Q: How does a small helical binder grip a surface where acidic side chains and polar amides surround a few exposed hydrophobic groups? That is the problem at this site on dihydroneopterin aldolase from Sulfurovum.

The target sequence: MTVHIKELTIQTIIGILDFEREQEQNLIIDLEIDYDYVKNSFLNYADIVQEVTSHIKTKKYGLLEDAILELKDFLISKYPQIKTLYIKLTKPDIFENCHISLSKTWNF

The starting minibinder: GLTPDERELRRILREISYERRRSGPQSPEVRRLFHQAYRVGFRVARQRRAARRSSSGASSQANQ

This is the structural model for those sequences.
């Protein structure tokens, strides 16, 4: 079974430039989570959305690489049933003619 | 004091704060202001790096 969380858009501190440390900007979060569904063992996507949002806003990451790697560790710690995790983080506000994103996939 | 680009960047960030409250964080107006902030912000970052390298180099030469 795969949960798709697409275009979860938050305002957060993210980035290493001096002004980025004080000015919230849009961050777009995409997750794909594969898990084995067993009766009475579902993945609560509403909780995941809330927890991911709170985690990123609290941590105020600099590099997207660190945000992706630490978000992975956070999710697999809370949800040991995850078999495959895809994370993409997008900063849509840097350039007028493209969006910048980084992504990674893990198999557990 | 602040450089001309540093003053411009602070002005743009104040405009973002005002416009975001008025039209929302995803409005075209806020996004255009962010594009300007990044353009100036990249220049400021390059200027600060160059100033640090020149100051370090001049300091080393002065000590000789």
């Amino acid at each position: 079974m795969t949960v798709h969380i697409k275009e979860l858009t938050i305002q957060t501190i993210i980035g290493i430039l001096d002004f980025e440390r004080e000015q919230e900007q849009n961050l777009i979060i995409d997750l794909e989570i594969d898990y084995d569904y067993v009766k009475n063992s579902f993945l609560n996507y509403a909780d995941i959305v809330q927890e991911v949002t709170s985690h990123i806003k609290t941590k105020k990451y600099g590099l997207l690489e660190d945000a992706i790697l630490e978000l992975k560790d956070f999710l697999i710690s809370k949800y040991p049933q995850i078999k495959t995790l895809y994370i993409k983080l997008t900063k849509p506000d840097i350039f007028e003619n493209c969006h910048i994103s980084l992504s990674k996939t893990w198999n557990f | 004091g602040l450089t001309p680009d540093e003053r411009e960047l602070r002005r743009i960030l104040r405009e973002i704060s005002y416009e975001r409250r008025r039209s929302g964080p995803q409005s075209p107006e806020v996004r255009r202001l962010f594009h300007q902030a990044y353009r100036v912000g990249f220049r400021v970052a390059r200027q600060r790096r160059a100033a640090r390298r020149s100051s370090s180099g001049a300091s080393s030469q002065a000590n000789q």

A: It has to cover the oily groups while offering partners to any polar ones it buries. At the start, the binder's first helix lies against target F19 and Q23, and its second reaches the target loop from P92 to E96. Every structure and binding effect here is computed, not measured. Each mutant is built on and compared with the incumbent, the best design so far.

Q: What does R20K do in the first helix?

A: It ranks higher and becomes the incumbent. Lysine keeps arginine's hydrogen bond to the target's E24 backbone and adds one to Q11, while binder I16 settles against target Q23. The compact amine may fit this polar spot more easily.

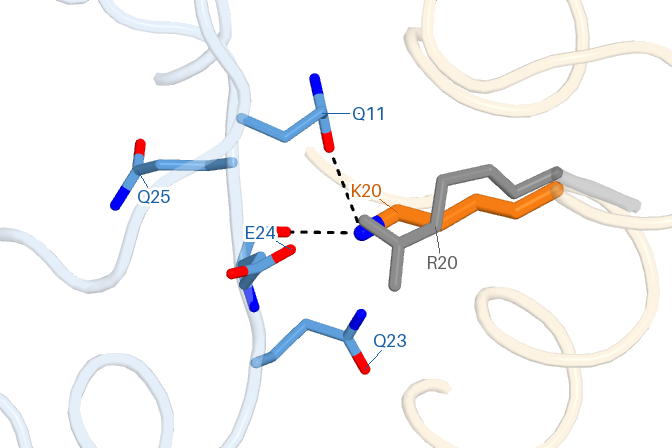
R20K, with the old side chain gray, the new one orange, and target Q11, Q23, E24 and Q25 blue. The close-ups each come from a single predicted structure, whose polar contacts are dashed; the discussion ignores those that don't recur across predictions.

Q: And S17R with P25L?

A: The pair is predicted to bind far more weakly and is dropped. Either residue at 17 only grazes target Q23. In the binder's loop, leucine still meets target Q11 but loses proline's backbone hydrogen bond to N26. Proline's rigidity may shape that loop, though the changes are not separated.

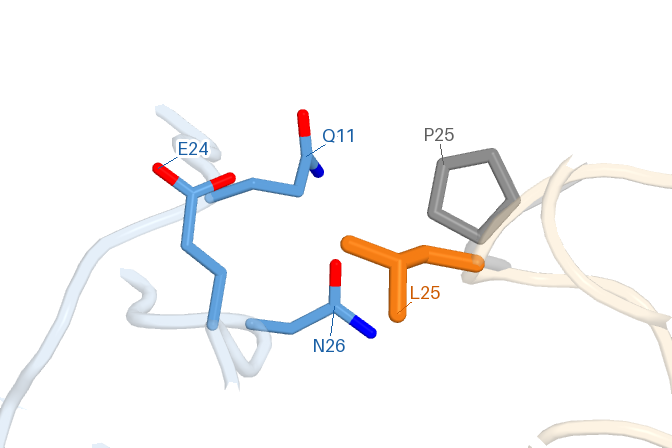
P25L beside target Q11, E24 and N26.

Q: What about Y38M, in the second helix?

A: It underperforms badly in silico. Methionine still touches target L17, F19, E20 and I94, but gives up D93 and the hydrogen bonds to E20 and Q25. Binder H35 and F42 also lose contacts. Hydrophobic bulk alone seems insufficient in this partly polar pocket, and tyrosine stays.

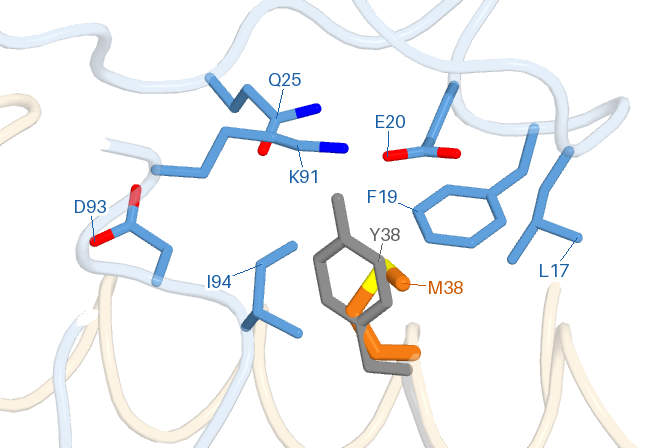
Y38M among target L17, F19, E20, Q25, D93 and I94.

Q: How does V44I fare?

A: It ranks about level, so the incumbent stands. Neither side chain at this second-helix position makes lasting contact with the target. A hydrogen bond appears between binder R31 and target H99, without evident benefit.

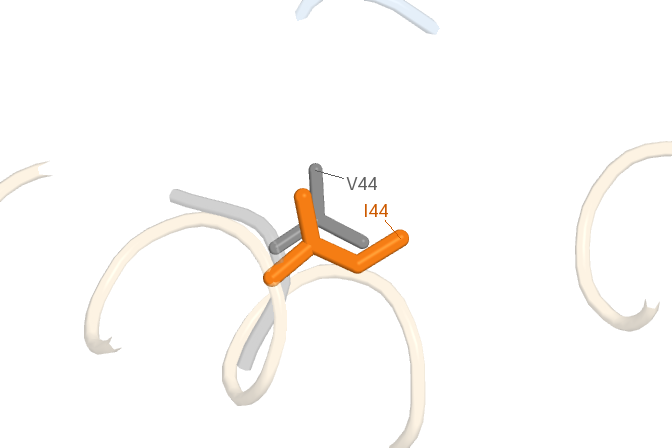
V44I, with no target residue near enough to draw.

Q: And A58Q with Q61S?

A: Predicted affinity is essentially unchanged, and neither is kept. Both sit toward the far end of the second helix, without stable target contacts before or after.

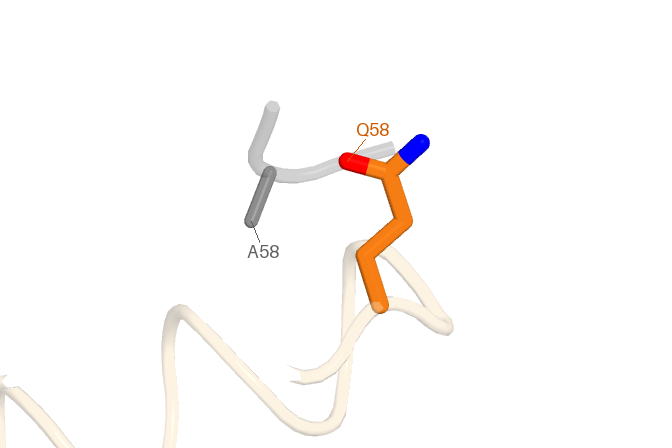
A58Q, with the old binder laid onto the new pose and no target residue near enough to draw.

Q: What happens with R31P, early in that helix?

A: It is expected to hurt and is set aside. In this incumbent's model, arginine only brushes target P92, D93 and H99, and proline skims N26 and D93. Binder S17 and Y38 gain contacts, but K20 and P25 lose their hydrogen bonds to target Q11 and N26. Proline, lacking a backbone NH, may disturb the helix and shift the binder.

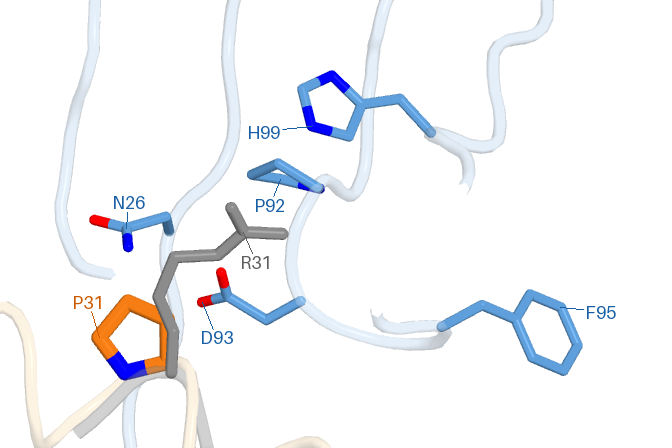
R31P near target N26, P92, D93 and H99.

Q: What does Y38K do?

A: It ranks far lower, so Y38 remains. The mutant cannot be placed reliably on the target, leaving its contacts unknown. A flexible cation presumably cannot replace a ring that both covers target F19 and I94 and presents a hydroxyl for hydrogen bonding.

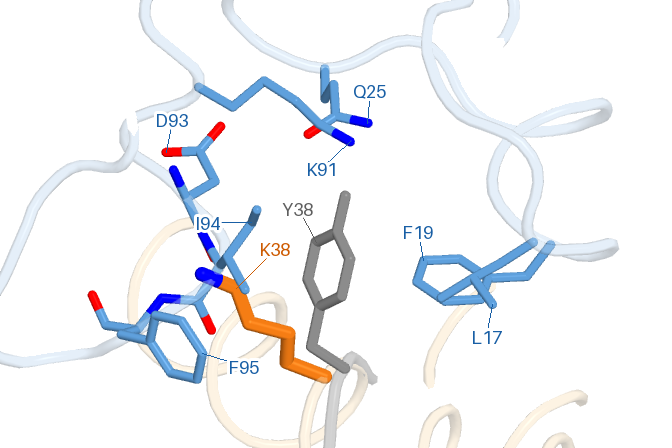
Y38K laid onto the incumbent's pose, near target F19, Q25, D93 and I94.

Q: What about L13M together with F34W?

A: This mutant is predicted to bind more tightly, and both changes carry forward. In the first helix, methionine retains leucine's contacts with target F19 and Q23 and adds a backbone hydrogen bond to Q23. In the second, tryptophan keeps target Q23, Q25 and D93 and also reaches F19, although binder Y38 leaves target L17. Fuller coverage of F19 may explain the gain, but neither change can be credited alone.

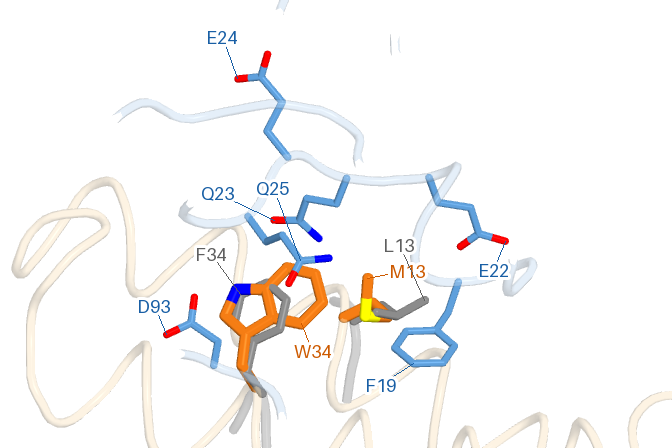
L13M and F34W against target F19, Q23, Q25 and D93.

Q: And H35V, next door?

A: It outperforms the incumbent in silico and replaces it. Valine stays against target F95 and E96, trading histidine's hydrogen bond to the F95 backbone for a backbone-to-backbone one with D93. Binder R31 now rests on D93 and bonds to the F95 backbone itself. The smaller side chain may let the helix sit closer to this loop.

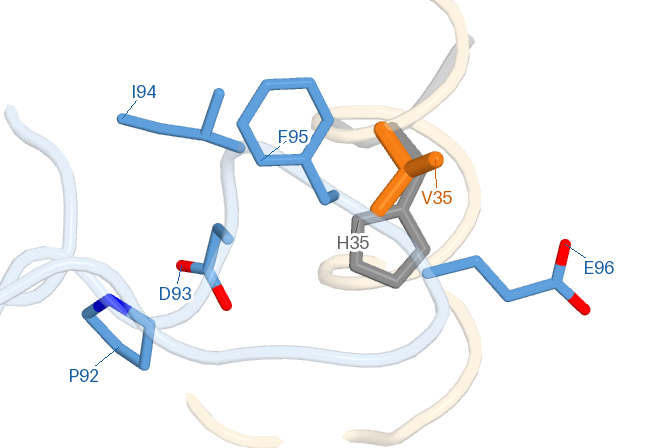
H35V beside target D93, F95 and E96.

Q: How does W34I do?

A: It is expected to reduce affinity sharply and is discarded. No dependable bound arrangement emerges. Short, branched isoleucine probably cannot span target F19, Q23, Q25 and D93 as the broad indole does.

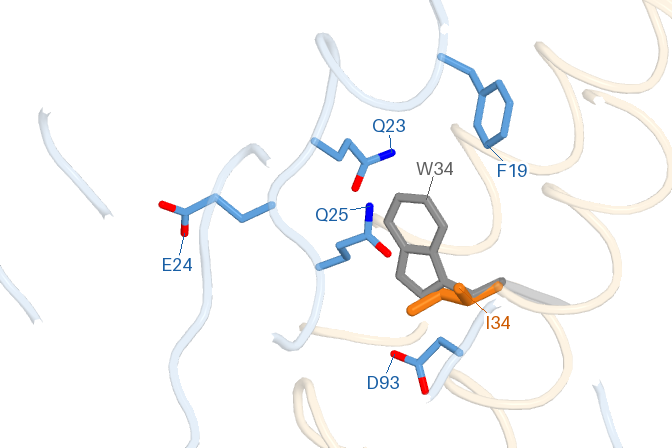
W34I laid onto the incumbent's pose, near target F19, Q23, Q25 and D93.

Q: What about R31D?

A: It ranks far lower and is not kept. By now, arginine forms a salt bridge with target D93 and hydrogen bonds to the backbone of P92, F95 and E96. The mutant's placement is uncertain, but aspartate cannot donate those bonds and would plausibly repel D93.

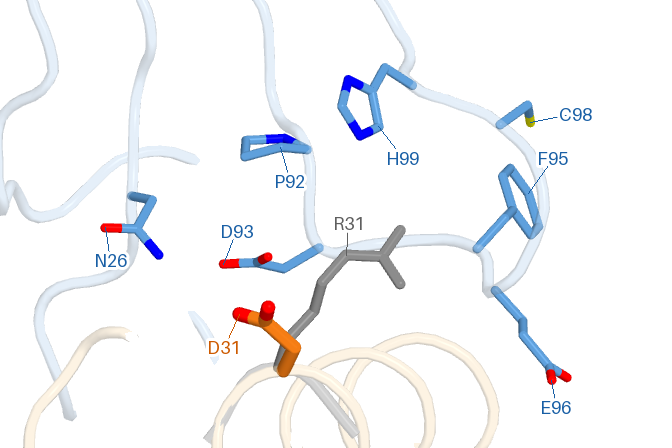
R31D laid onto the incumbent's pose, near target P92, D93, F95 and E96.

Q: And L9Y with V35Q?

A: Together they are expected to hurt greatly, so neither stays. Tyrosine in the first helix meets target F19 as leucine does. Glutamine keeps target F95 and E96 but loses valine's backbone bond to D93, and binder R31 loses its D93 packing and F95 bond. Crowding at the loop is plausible, though L9Y may contribute.

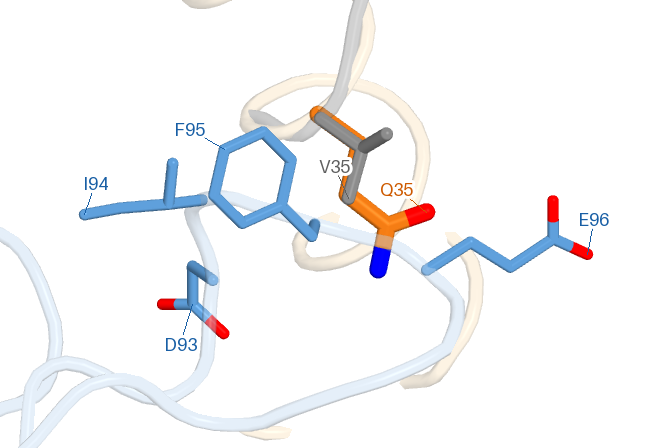
V35Q beside target D93, I94, F95 and E96.

Q: What do L9A and K20E do together?

A: They underperform in silico, leaving the incumbent in place. Alanine falls short of target F19, while glutamate keeps lysine's current hydrogen bond to Q23 but loses the E24 backbone. Binder M13, R31 and V35 also shed contacts. Reduced packing, an added acid near an acidic surface, or both could be responsible.

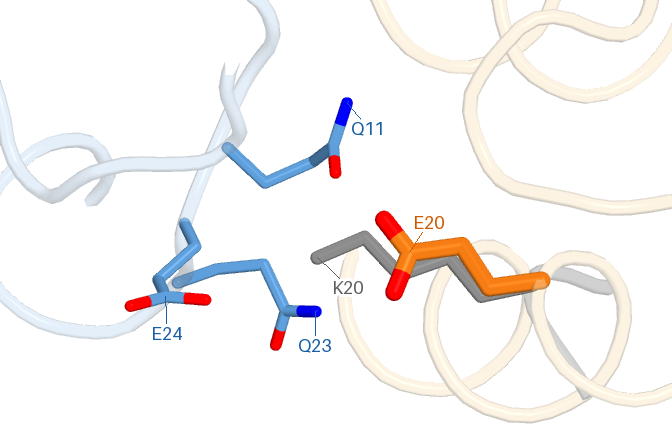
K20E near target Q11, Q23 and E24.

Q: How about W34R with Y38L?

A: Predicted binding is far weaker, and the pair is dropped. No trustworthy pose is available to explain it. Both rings that lie against target F19, Q25 and D93 disappear at once, so their shares of the loss are unknown.

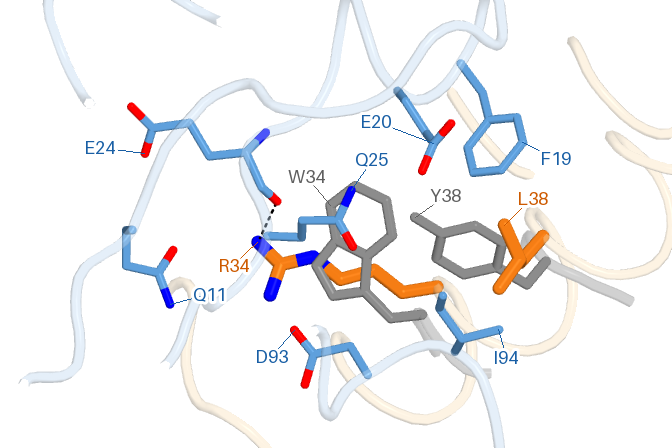
W34R and Y38L with target F19, E20, Q25, D93 and I94.

Q: What does R31M do?

A: It is expected to reduce affinity, so arginine stays. Methionine makes only glancing contact with target D93, without the salt bridge or the bonds to the loop's backbone. This suggests that arginine's charged tip matters beyond its length.

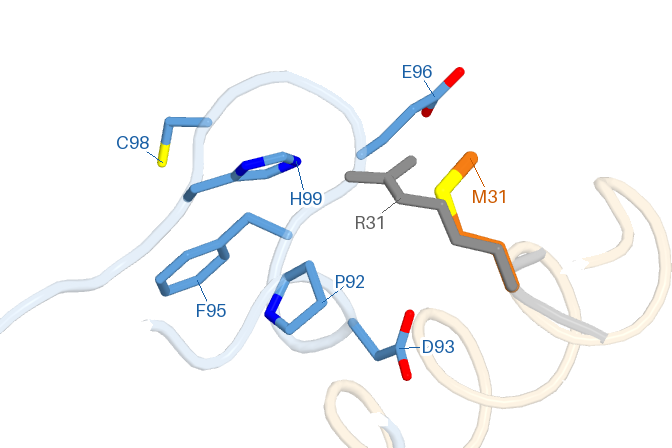
R31M near target P92, D93, F95 and E96.

Q: And Y38P?

A: It ranks far below the incumbent and is rejected. Its position on the target is unresolved. Proline removes the ring and the hydrogen bonds, which now reach target K91 as well as E20 and Q25, and it may also kink the helix.

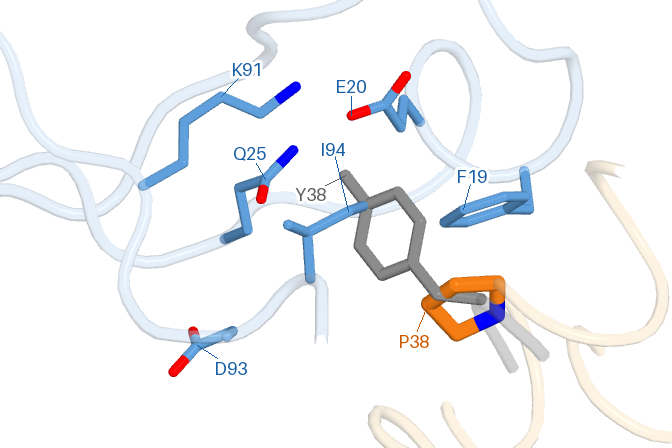
Y38P with target F19, E20, Q25 and K91.

Q: What about R31E with V35A?

A: This mutant is predicted to bind more weakly and is not adopted. Glutamate replaces arginine's network with a negative charge beside target D93. Alanine preserves the backbone bond to D93 and the E96 contact but loses F95. A new salt bridge from binder R39 to target E96 may soften the loss, which cannot be assigned to either change alone.

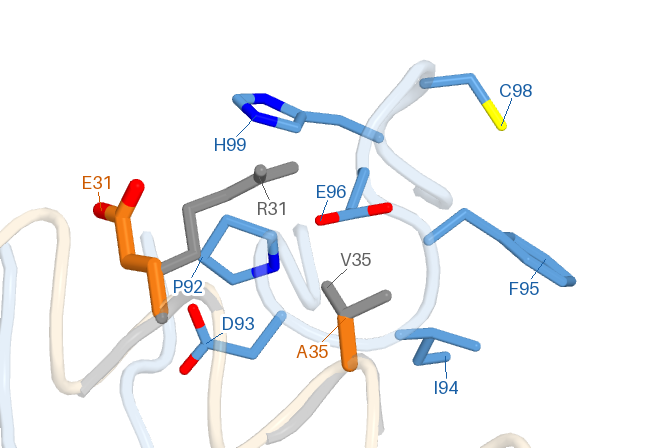
R31E and V35A beside target D93, F95 and E96.

Q: Which design comes out best overall?

A: The one carrying L13M, R20K, F34W and H35V. It ranks far higher than the start, and its interface is predicted with confidence.

Its sequence: GLTPDERELRRIMREISYEKRRSGPQSPEVRRLWVQAYRVGFRVARQRRAARRSSSGASSQANQ

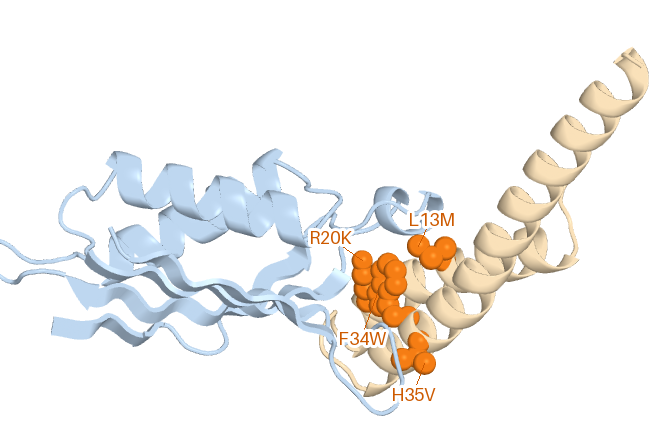
The final complex, with the target pale blue, the binder pale orange and the changed side chains as orange spheres.

Q: What does this target want from a binder?

A: The predictions favor an aromatic center: a broad ring at binder 34, and tyrosine at 38 to combine packing with hydrogen bonds to target E20, Q25 and K91. Hydrophobic side chains at binder 9 and 13 help cover target F19. Against the target's D93 loop, they favor arginine at 31 and compact valine at 35. At the polar edge, they favor lysine at 20 and probably proline at 25. Binder F42 on target L17, I94 and F95, and R48 paired with target D18, extend the modelled interface, though no mutant tests them.

The predictions argue against removing either central ring, placing acids beside target D93, or putting proline in the second helix's binding face. The changes tried away from the interface bring no expected gain.